# Refining a nanobody against a Fructobacillus Pleckstrin homology protein

The target was a bacterial Pleckstrin homology domain-containing protein from Fructobacillus, possibly just one domain of it: MENRVYIQQNQLVVEPVGLNKLTTLKTHLIFPITHVAGASLDSGILADPKGLRAGGTHTANYWGGSFHQNNETTFYNVKANEIPVVIQLQNEKYDRLVLGVKNPEQLVQSINNQL

The starting binder was a 124-residue nanobody: DVQLVESGGGLVHPGGSLRLSCAASGRTSSIEAMGWFRQAPGKDREFVAAIDWSDGSTYYADSVQGRFTISRDNDKNSVYLQMNSLKPEDTAVYYCAAVVATRAGGGDRYPLYWGRGTQVTVSS

Folding the sequences together gives this model.
Amino acid sequence: MENRVYIQQNQLVVEPVGLNKLTTLKTHLIFPITHVAGASLDSGILADPKGLRAGGTHTANYWGGSFHQNNETTFYNVKANEIPVVIQLQNEKYDRLVLGVKNPEQLVQSINNQL
Amino acid sequence: DVQLVESGGGLVHPGGSLRLSCAASGRTSSIEAMGWFRQAPGKDREFVAAIDWSDGSTYYADSVQGRFTISRDNDKNSVYLQMNSLKPEDTAVYYCAAVVATRAGGGDRYPLYWGRGTQVTVSS
């Protein structure tokens, strides 16, 4: 999958995997867990991507990097055929993260249990 | 700590071909991925192609899919971009990029390195 995501020392850590460090132009994103508002699965969020990028890439089948829409900034690293994990943030440059991960249901539970 | 040197740019007519090369030197033993970006005048730098160093898998921007091919030569620590069916829209400075794993400060780090770029101009 495109991301390795874990909580360590009260921080949410997101690591794009392999070449996804190039397609997103991010090697790690780190946020205090207190800046995480919640996590969920959202199979519909990719149906109408708005394609306003600030580095990285997007294709018909993939979104990577930072995207701006409606005065919000979203970090994507996800393929179109996945059920993305959406992580809502507060007090950060990014308003949310939209991520492809290996075990999305387990990750959502893990994050929400530590809020 | 890693240096990237691009070559192979130039002027070519539409429909033509060029092959870009990027040689990595320095601490290259832990390269995770290499790739190409480009920046046209007045536009942001955009992703073109990447190759994963461990399994050789590749990824391409939609605008170049089917026309460009990224490849690597592990013996020379080099990555190549074969550009076919070139269009005026491909005119840009092409930059090589690399992700290199390193261990510093007691943890793993993944700095990004960039070359200085090579100009590709597609014009009649």
């Amino acid at each position: 999958m495109e991301n390795r995501v874990y909580i360590q020392q009260n921080q949410l850590v997101v690591e794009p995997v392999g070449l996804n460090k190039l397609t997103t132009l991010k090697t790690h994103l780190i946020f205090p867990i207190t800046h995480v508002a919640g996590a969920s699965l959202d199979s519909g969020i990719l149906a109408d991507p708005k394609g306003l990028r600030a580095g990285g890439t997007h294709t018909a089948n993939y979104w990577g990097g930072s995207f701006h829409q409606n005065n919000e900034t979203t970090f994507y690293n996800v393929k179109a055929n996945e059920i993305p994990v959406v992580i809502q943030l507060q007090n950060e440059k990014y308003d949310r993260l939209v991520l492809g991960v290996k075990n999305p249901e387990q990750l959502v539970q893990s994050i929400n249990n530590q809020l | 700590d890693v240096q990237l040197v691009e070559s192979g740019g130039g002027l070519v007519h539409p429909g033509g071909s060029l092959r870009l090369s990027c040689a990595a030197s320095g601490r290259t033993s832990s390269i995770e991925a290499m790739g190409w970006f480009r920046q046209a005048p007045g536009k942001d730098r955009e992703f073109v192609a990447a190759i994963d160093w461990s399994d050789g898998s590749t990824y391409y921007a939609d605008s170049v899919q089917g026309r460009f091919t990224i490849s690597r030569d592990n013996d020379k620590n080099s990555v190549y971009l074969q550009m076919n069916s070139l269009k005026p829209e491909d005119t840009a400075v092409y930059y090589c990029a690399a992700v290199v794993a390193t261990r510093a400060g007691g943890g793993d780090r993944y700095p990004l390195y960039w070359g200085r770029g090579t100009q590709v101009t597609v014009s009649s």

The site centered on a short helical stretch of the target carrying L19, K21, L22 and T23. Around it lay strand residues E15, T57, T59 and Y62 and loop residues G18, L25, T27 and A60. The nanobody met this largely uncharged surface with all three CDR loops and part of its framework. Its residues are numbered sequentially here, not by an antibody scheme.

Every structure and binding outcome below was computed, not measured.

## Round 1: A33→V/V99→W

The binder's A33, in CDR1, rested on target L19, while V99, in CDR3, lay against target K21 and L22. With both enlarged, predicted binding dropped sharply. The variant had no reliable docked position. Crowding against the helix was a plausible cause, though neither replacement could be blamed individually.

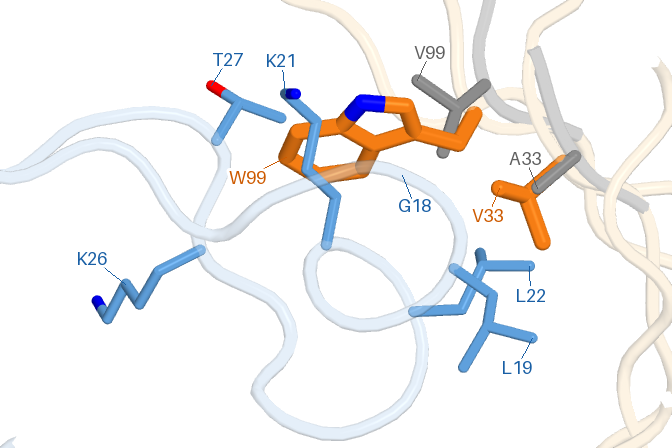
A33→V/V99→W overlaid on the earlier pose near target L19, K21 and L22, with old side chains gray, new ones orange and target residues blue. Only one of the repeated predictions is pictured each time, with dashes for its possible hydrogen bonds; the discussion ignores those that don't recur across predictions.

## Round 2: A50→Y

A50, in the binder's CDR2, only grazed target L19 and L22. Taken alone, A50→Y was predicted to bind far less tightly than the running best. No convincing complex emerged, suggesting that the space beside the alanine could not hold an aromatic ring.

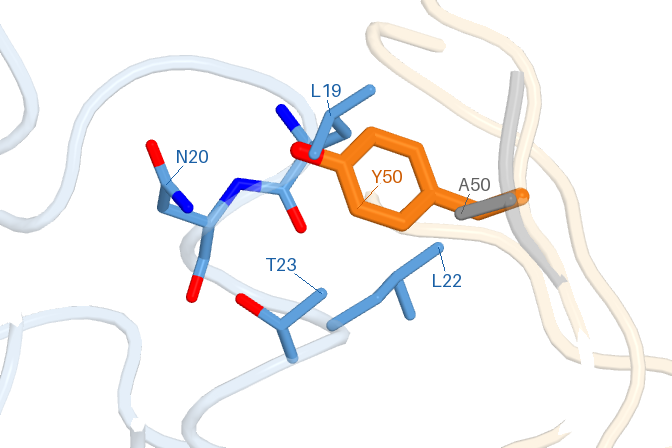
A50→Y overlaid on the earlier pose near target L19, L22 and T23.

## Round 3: G35→L/V99→D

The binder's G35, in CDR1, had faint contact with target L22, and V99 touched both K21 and L22. In the model, the pair appeared highly detrimental to binding and left the placement uncertain. Leucine may have overfilled the space by the glycine, or aspartate may have put a charge against greasy L22.

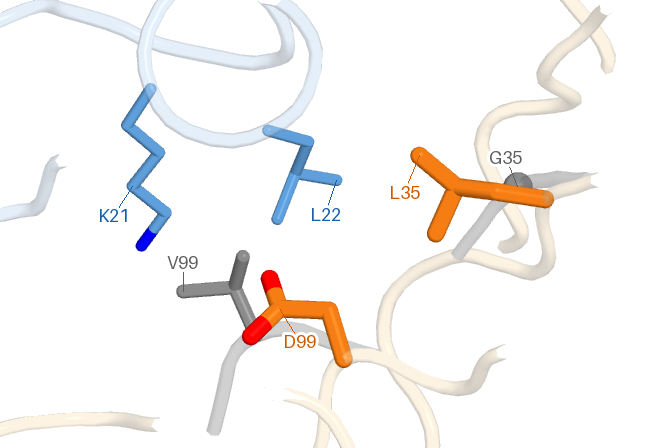
G35→L/V99→D with target K21 and L22.

## Round 4: A50→M

This replacement put a flexible methionine where the binder's A50 brushed target L19 and L22. It greatly weakened predicted binding, and no dependable pose was found. Since a pliable hydrophobic chain fared like the rigid tyrosine, size looked like the problem.

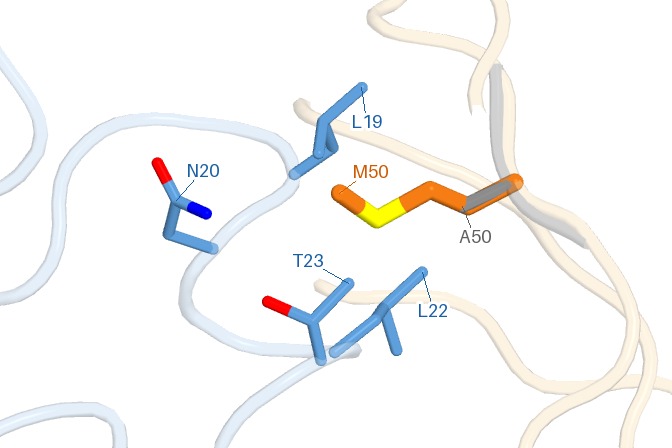
A50→M overlaid on the earlier pose near target L19, L22 and T23.

## Round 5: Y59→N/P111→S

The binder's Y59, in CDR2, leaned on target L19, T59 and Y62 and hydrogen-bonded to T59. P111, in CDR3, had no lasting contact with the target. Given both replacements, predicted binding rose, and the variant became the running best.

N59 touched target T23, while S111, like the proline, made no consistent contact. These contacts did not explain the gain. Removing proline might have relaxed CDR3, but the two effects could not be separated.

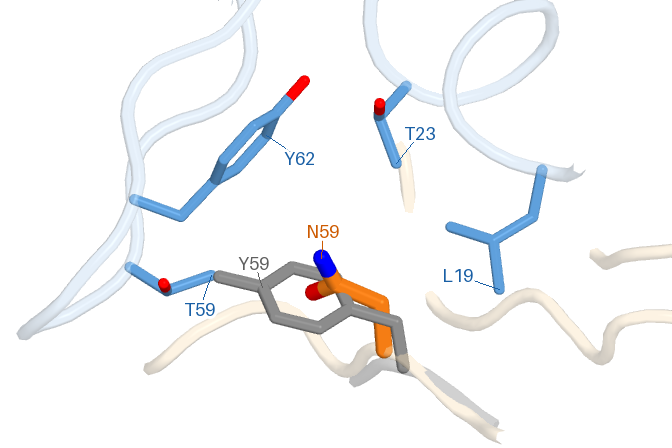
Y59→N with target L19, T23, T59 and Y62.

## Round 6: D52→V

The binder's D52, in CDR2, sat at the edge of contact with target G18 and L19. The valine variant was expected to bind much less tightly than the running best, and it could not be docked with confidence. Losing the carboxylate, or adding a branch beside the backbone, may have disturbed the loop.

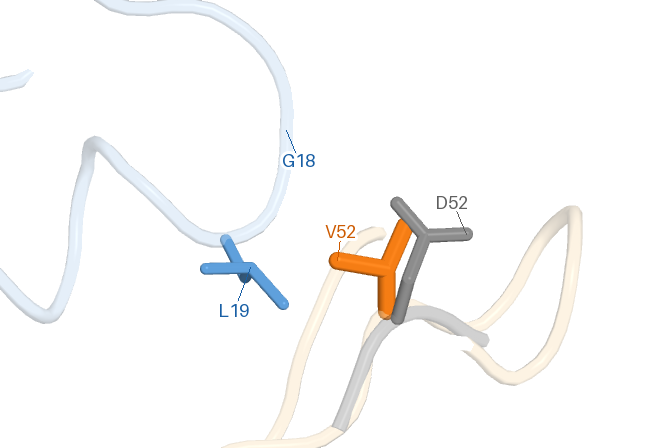
D52→V overlaid on the earlier pose near target G18 and L19.

## Round 7: E32→D/S57→V

The binder's E32, in CDR1, touched target G18 and formed a salt bridge with K21. S57, in CDR2, skimmed target L19. The pair appeared inconsequential for predicted binding and was not kept.

D32 lost the G18 contact but held the salt bridge, and V57 still only skimmed L19. The charge pairing apparently tolerated a shorter acid.

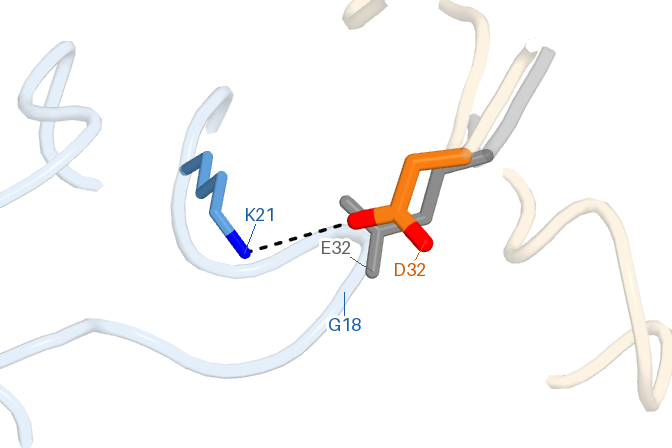
E32→D with target G18 and K21.

## Round 8: A50→K

In the running best, the binder's A50 nestled against target L22. Lysine there severely weakened modelled binding and gave no trustworthy pose. Aromatic, hydrophobic and charged replacements had now behaved alike, pointing to a shortage of room.

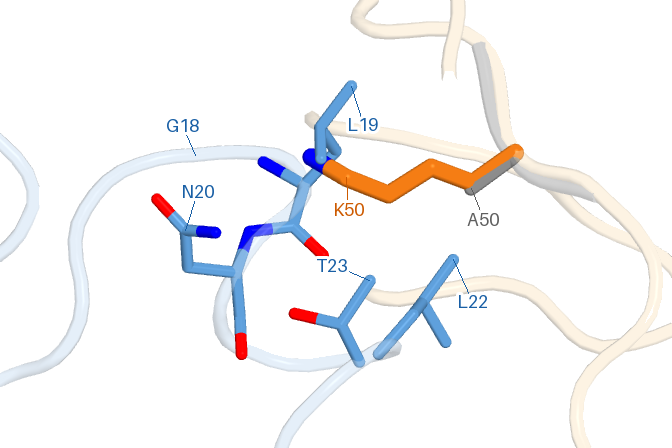
A50→K overlaid on the earlier pose near target L19, L22 and T23.

## Round 9: D52→T

Threonine replaced the binder's D52, which lightly touched target G18 and L19. Predicted binding fell steeply. T52 kept only a marginal contact with L19, and the binder's N59 picked up contact with that leucine too.

These small shifts hardly explained the loss. Threonine is polar, but like valine it is uncharged and branches at the beta carbon, so either trait could have mattered.

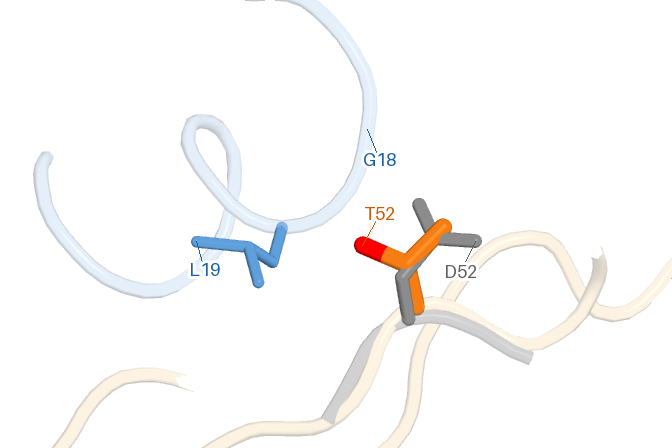
D52→T with target G18 and L19.

## Round 10: D108→L

The binder's D108, in CDR3, just reached target H28. By prediction, the leucine variant might well bind as tightly as the running best, which stayed in place. L108 found no stable partner on the target, so the position probably lay too far out to matter much.

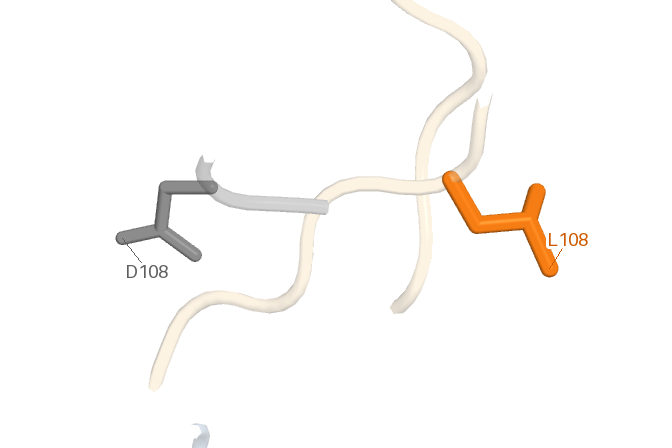
D108→L with the earlier binder overlaid on the new pose and no target residue near enough to draw.

## Round 11: A33→M

The binder's A33 pressed its methyl group against target L19. Methionine appeared very detrimental to predicted binding, with no well-defined complex. This single replacement suggested a tight fit at position 33, consistent with round 1.

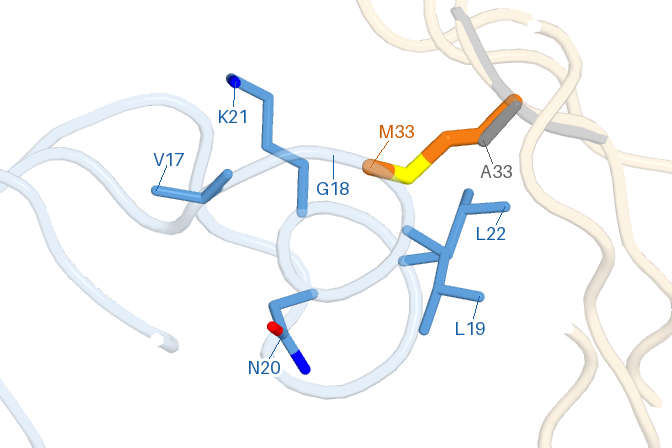
A33→M overlaid on the earlier pose near target G18, L19, K21 and L22.

## Round 12: D52→E

This replacement lengthened the binder's D52, which sat loosely beside target G18 and L19. It left computed binding essentially unchanged and was not carried forward.

E52 settled against G18 and hydrogen-bonded to the backbone of L19, without a net gain. Unlike valine and threonine, glutamate preserved both the negative charge and the unbranched beta carbon, which may explain why it was tolerated.

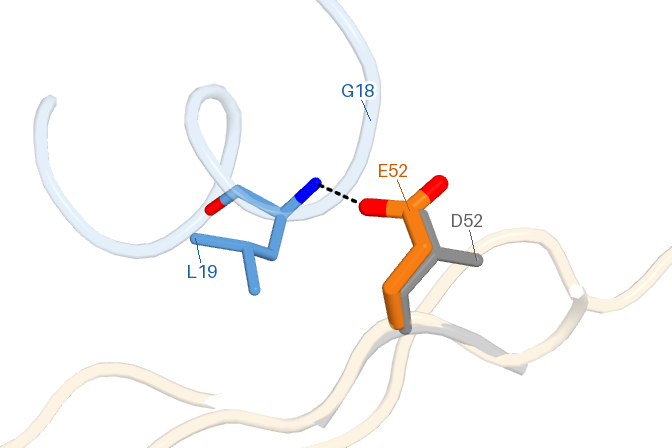
D52→E with target G18 and L19.

## Round 13: Y110→F

The binder's Y110, in CDR3, lay across target K21 and T27. With its hydroxyl removed, predicted binding stayed level, and the tyrosine was retained.

F110 kept both contacts, suggesting that the ring did the work. Elsewhere, the binder's D62 lost its hydrogen bond to the backbone of target A60, at no evident net cost.

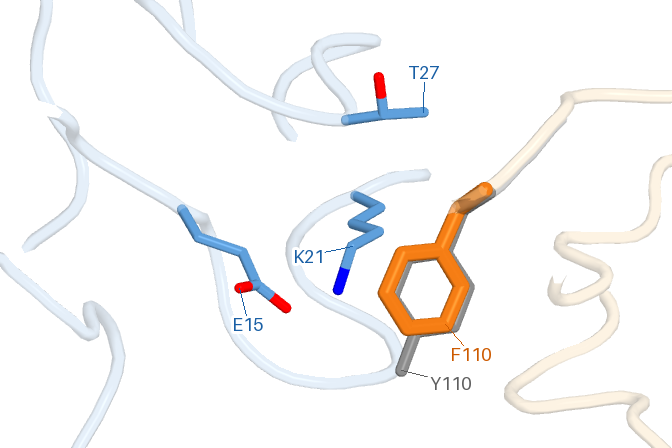
Y110→F with target E15, K21 and T27.

## Round 14: L112→I

The binder's L112, in CDR3, touched target T27. Taken alone, the isoleucine variant was predicted to bind more tightly than the running best, and it took over that role.

I112 kept T27 and also reached target L22 and L25. Leucine and isoleucine are isomers, so the gain probably came from shape: moving the branch let the same bulk fit the hydrophobic patch more closely.

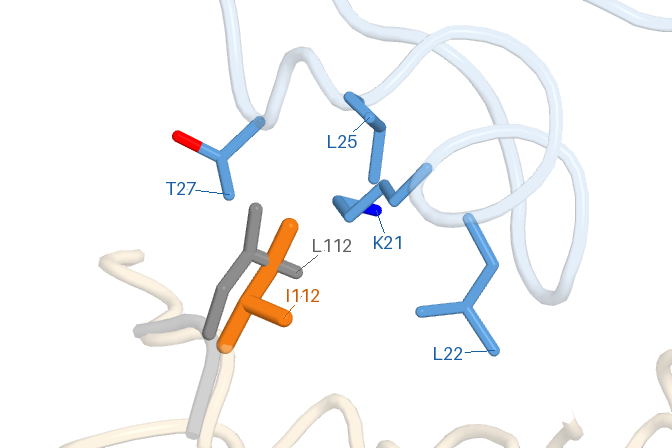
L112→I with target L22, L25 and T27.

## Round 15: V99→E/Y110→R

The binder's V99 contacted target K21 and L22, and Y110 contacted K21 and T27. Charging both positions appeared strongly detrimental to modelled binding, and no credible pose remained. Glutamate beside L22 could have been costly to bury, and arginine could have repelled K21. Either might have been enough.

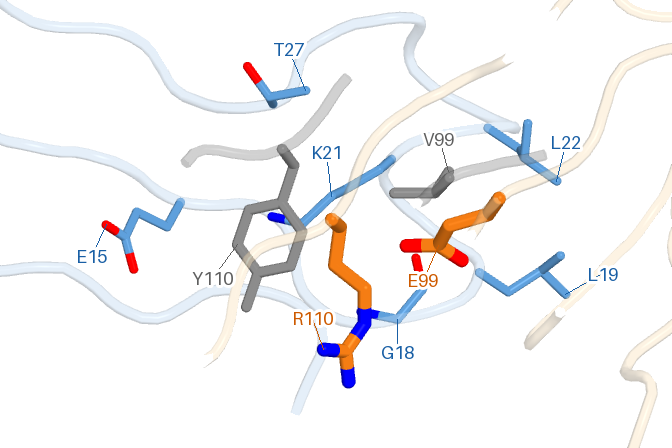
V99→E/Y110→R with target K21, L22 and T27.

## Round 16: N59→D/A97→V

In the running best, the binder's N59 touched target T23 and T59 and hydrogen-bonded to the latter. A97, in CDR3, grazed target L22. Together the replacements weakened predicted binding by a wide margin.

V97 met L22, and D59 traded its threonine contacts for target L19, which the binder's A50 and D52 also engaged. However, the binder's A33 lost L19, and E32 lost both G18 and the K21 salt bridge. The added bulk or the new charge may have shifted the nanobody, pulling CDR1 away.

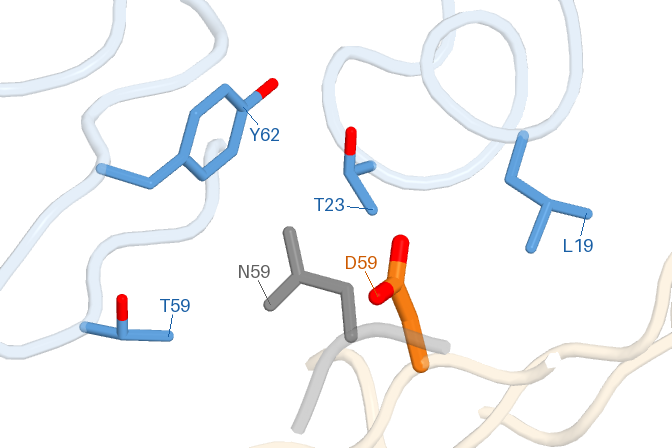
N59→D with target L19, T23, T59 and Y62.

## Round 17: E32→S/I112→Q

The binder's E32 touched target G18 and paired with K21, while I112 covered target L22, L25 and T27. Given these replacements, predicted binding dropped heavily, and the docking became unreliable. Serine could not form a salt bridge, and glutamine brought a polar amide to a greasy patch. Their shares of the loss were unknown.

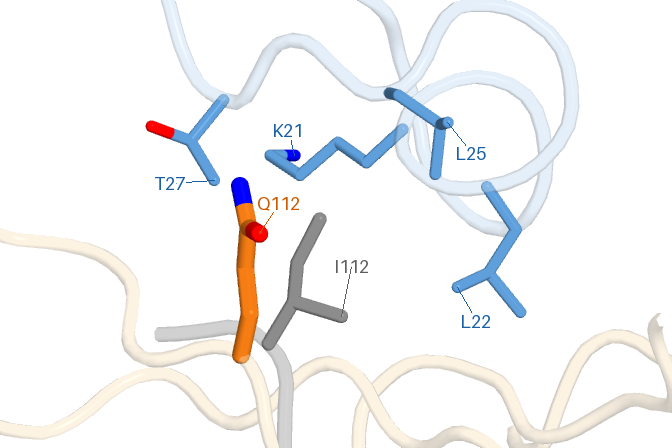
I112→Q overlaid on the earlier pose near target L22, L25 and T27.

## Round 18: N59→F

The binder's N59 sat against target T23 and T59, with a hydrogen bond to T59. The phenylalanine variant was expected to bind more tightly than the running best, and it was kept.

F59 gave up the hydrogen bond but spanned target L19, T23, T59 and Y62. Nearby, the binder's A50 switched from target L22 to L19. Broader nonpolar contact probably outweighed the lost bond. Aromatic character alone was not a full explanation, since the original tyrosine had been removed in the favorable pair of round 5.

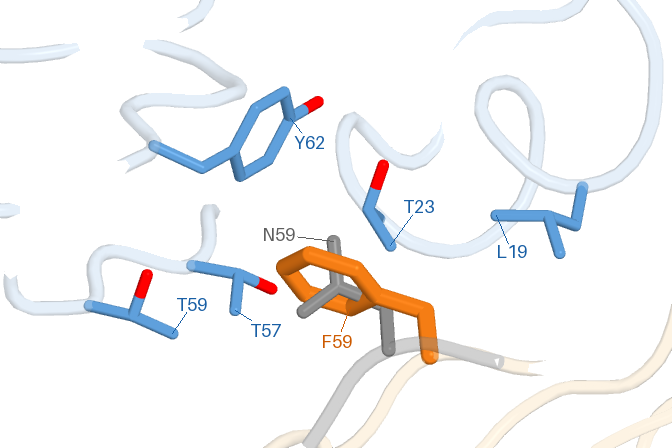
N59→F with target L19, T23, T59 and Y62.

## What this target wants from a binder

The best design overall carried Y59→F/P111→S/L112→I: DVQLVESGGGLVHPGGSLRLSCAASGRTSSIEAMGWFRQAPGKDREFVAAIDWSDGSTFYADSVQGRFTISRDNDKNSVYLQMNSLKPEDTAVYYCAAVVATRAGGGDRYSIYWGRGTQVTVSS

Its modelled interface was confident, and its predicted binding was far better than that of the start.

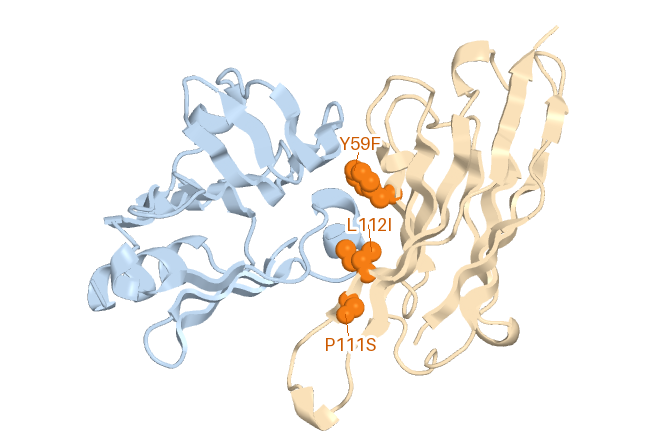
The final complex, with the target pale blue, the binder pale orange and side chains that differ from the start as orange spheres.

The predictions favored closely fitted hydrophobic contact around the target's helix. Binder I112 covered target L22, L25 and T27, and F59 bridged L19, T23, T59 and Y62. The framework, never varied, completed the surface: F37 met target L22 and L25, W114 met L25, F47 met T23 and T57, and D62 met T59 and the A60 backbone. S111 was retained, but its own contribution was unknown.

Around target K21, the preferred designs had an acid at binder position 32, valine at 99 and an aromatic ring at 110. E32 held its salt bridge despite lying near the like-charged target E15. Position 52 did best with aspartate or glutamate, while 108 accepted a leucine without benefit.

The predictions argued most clearly against enlarging the binder's A33 or A50 and against valine or threonine at 52. Evidence from paired replacements also cautioned, less firmly, against bulk at 35, 97 and 99, charge at 59, 99 and 110, and a polar side chain at 112.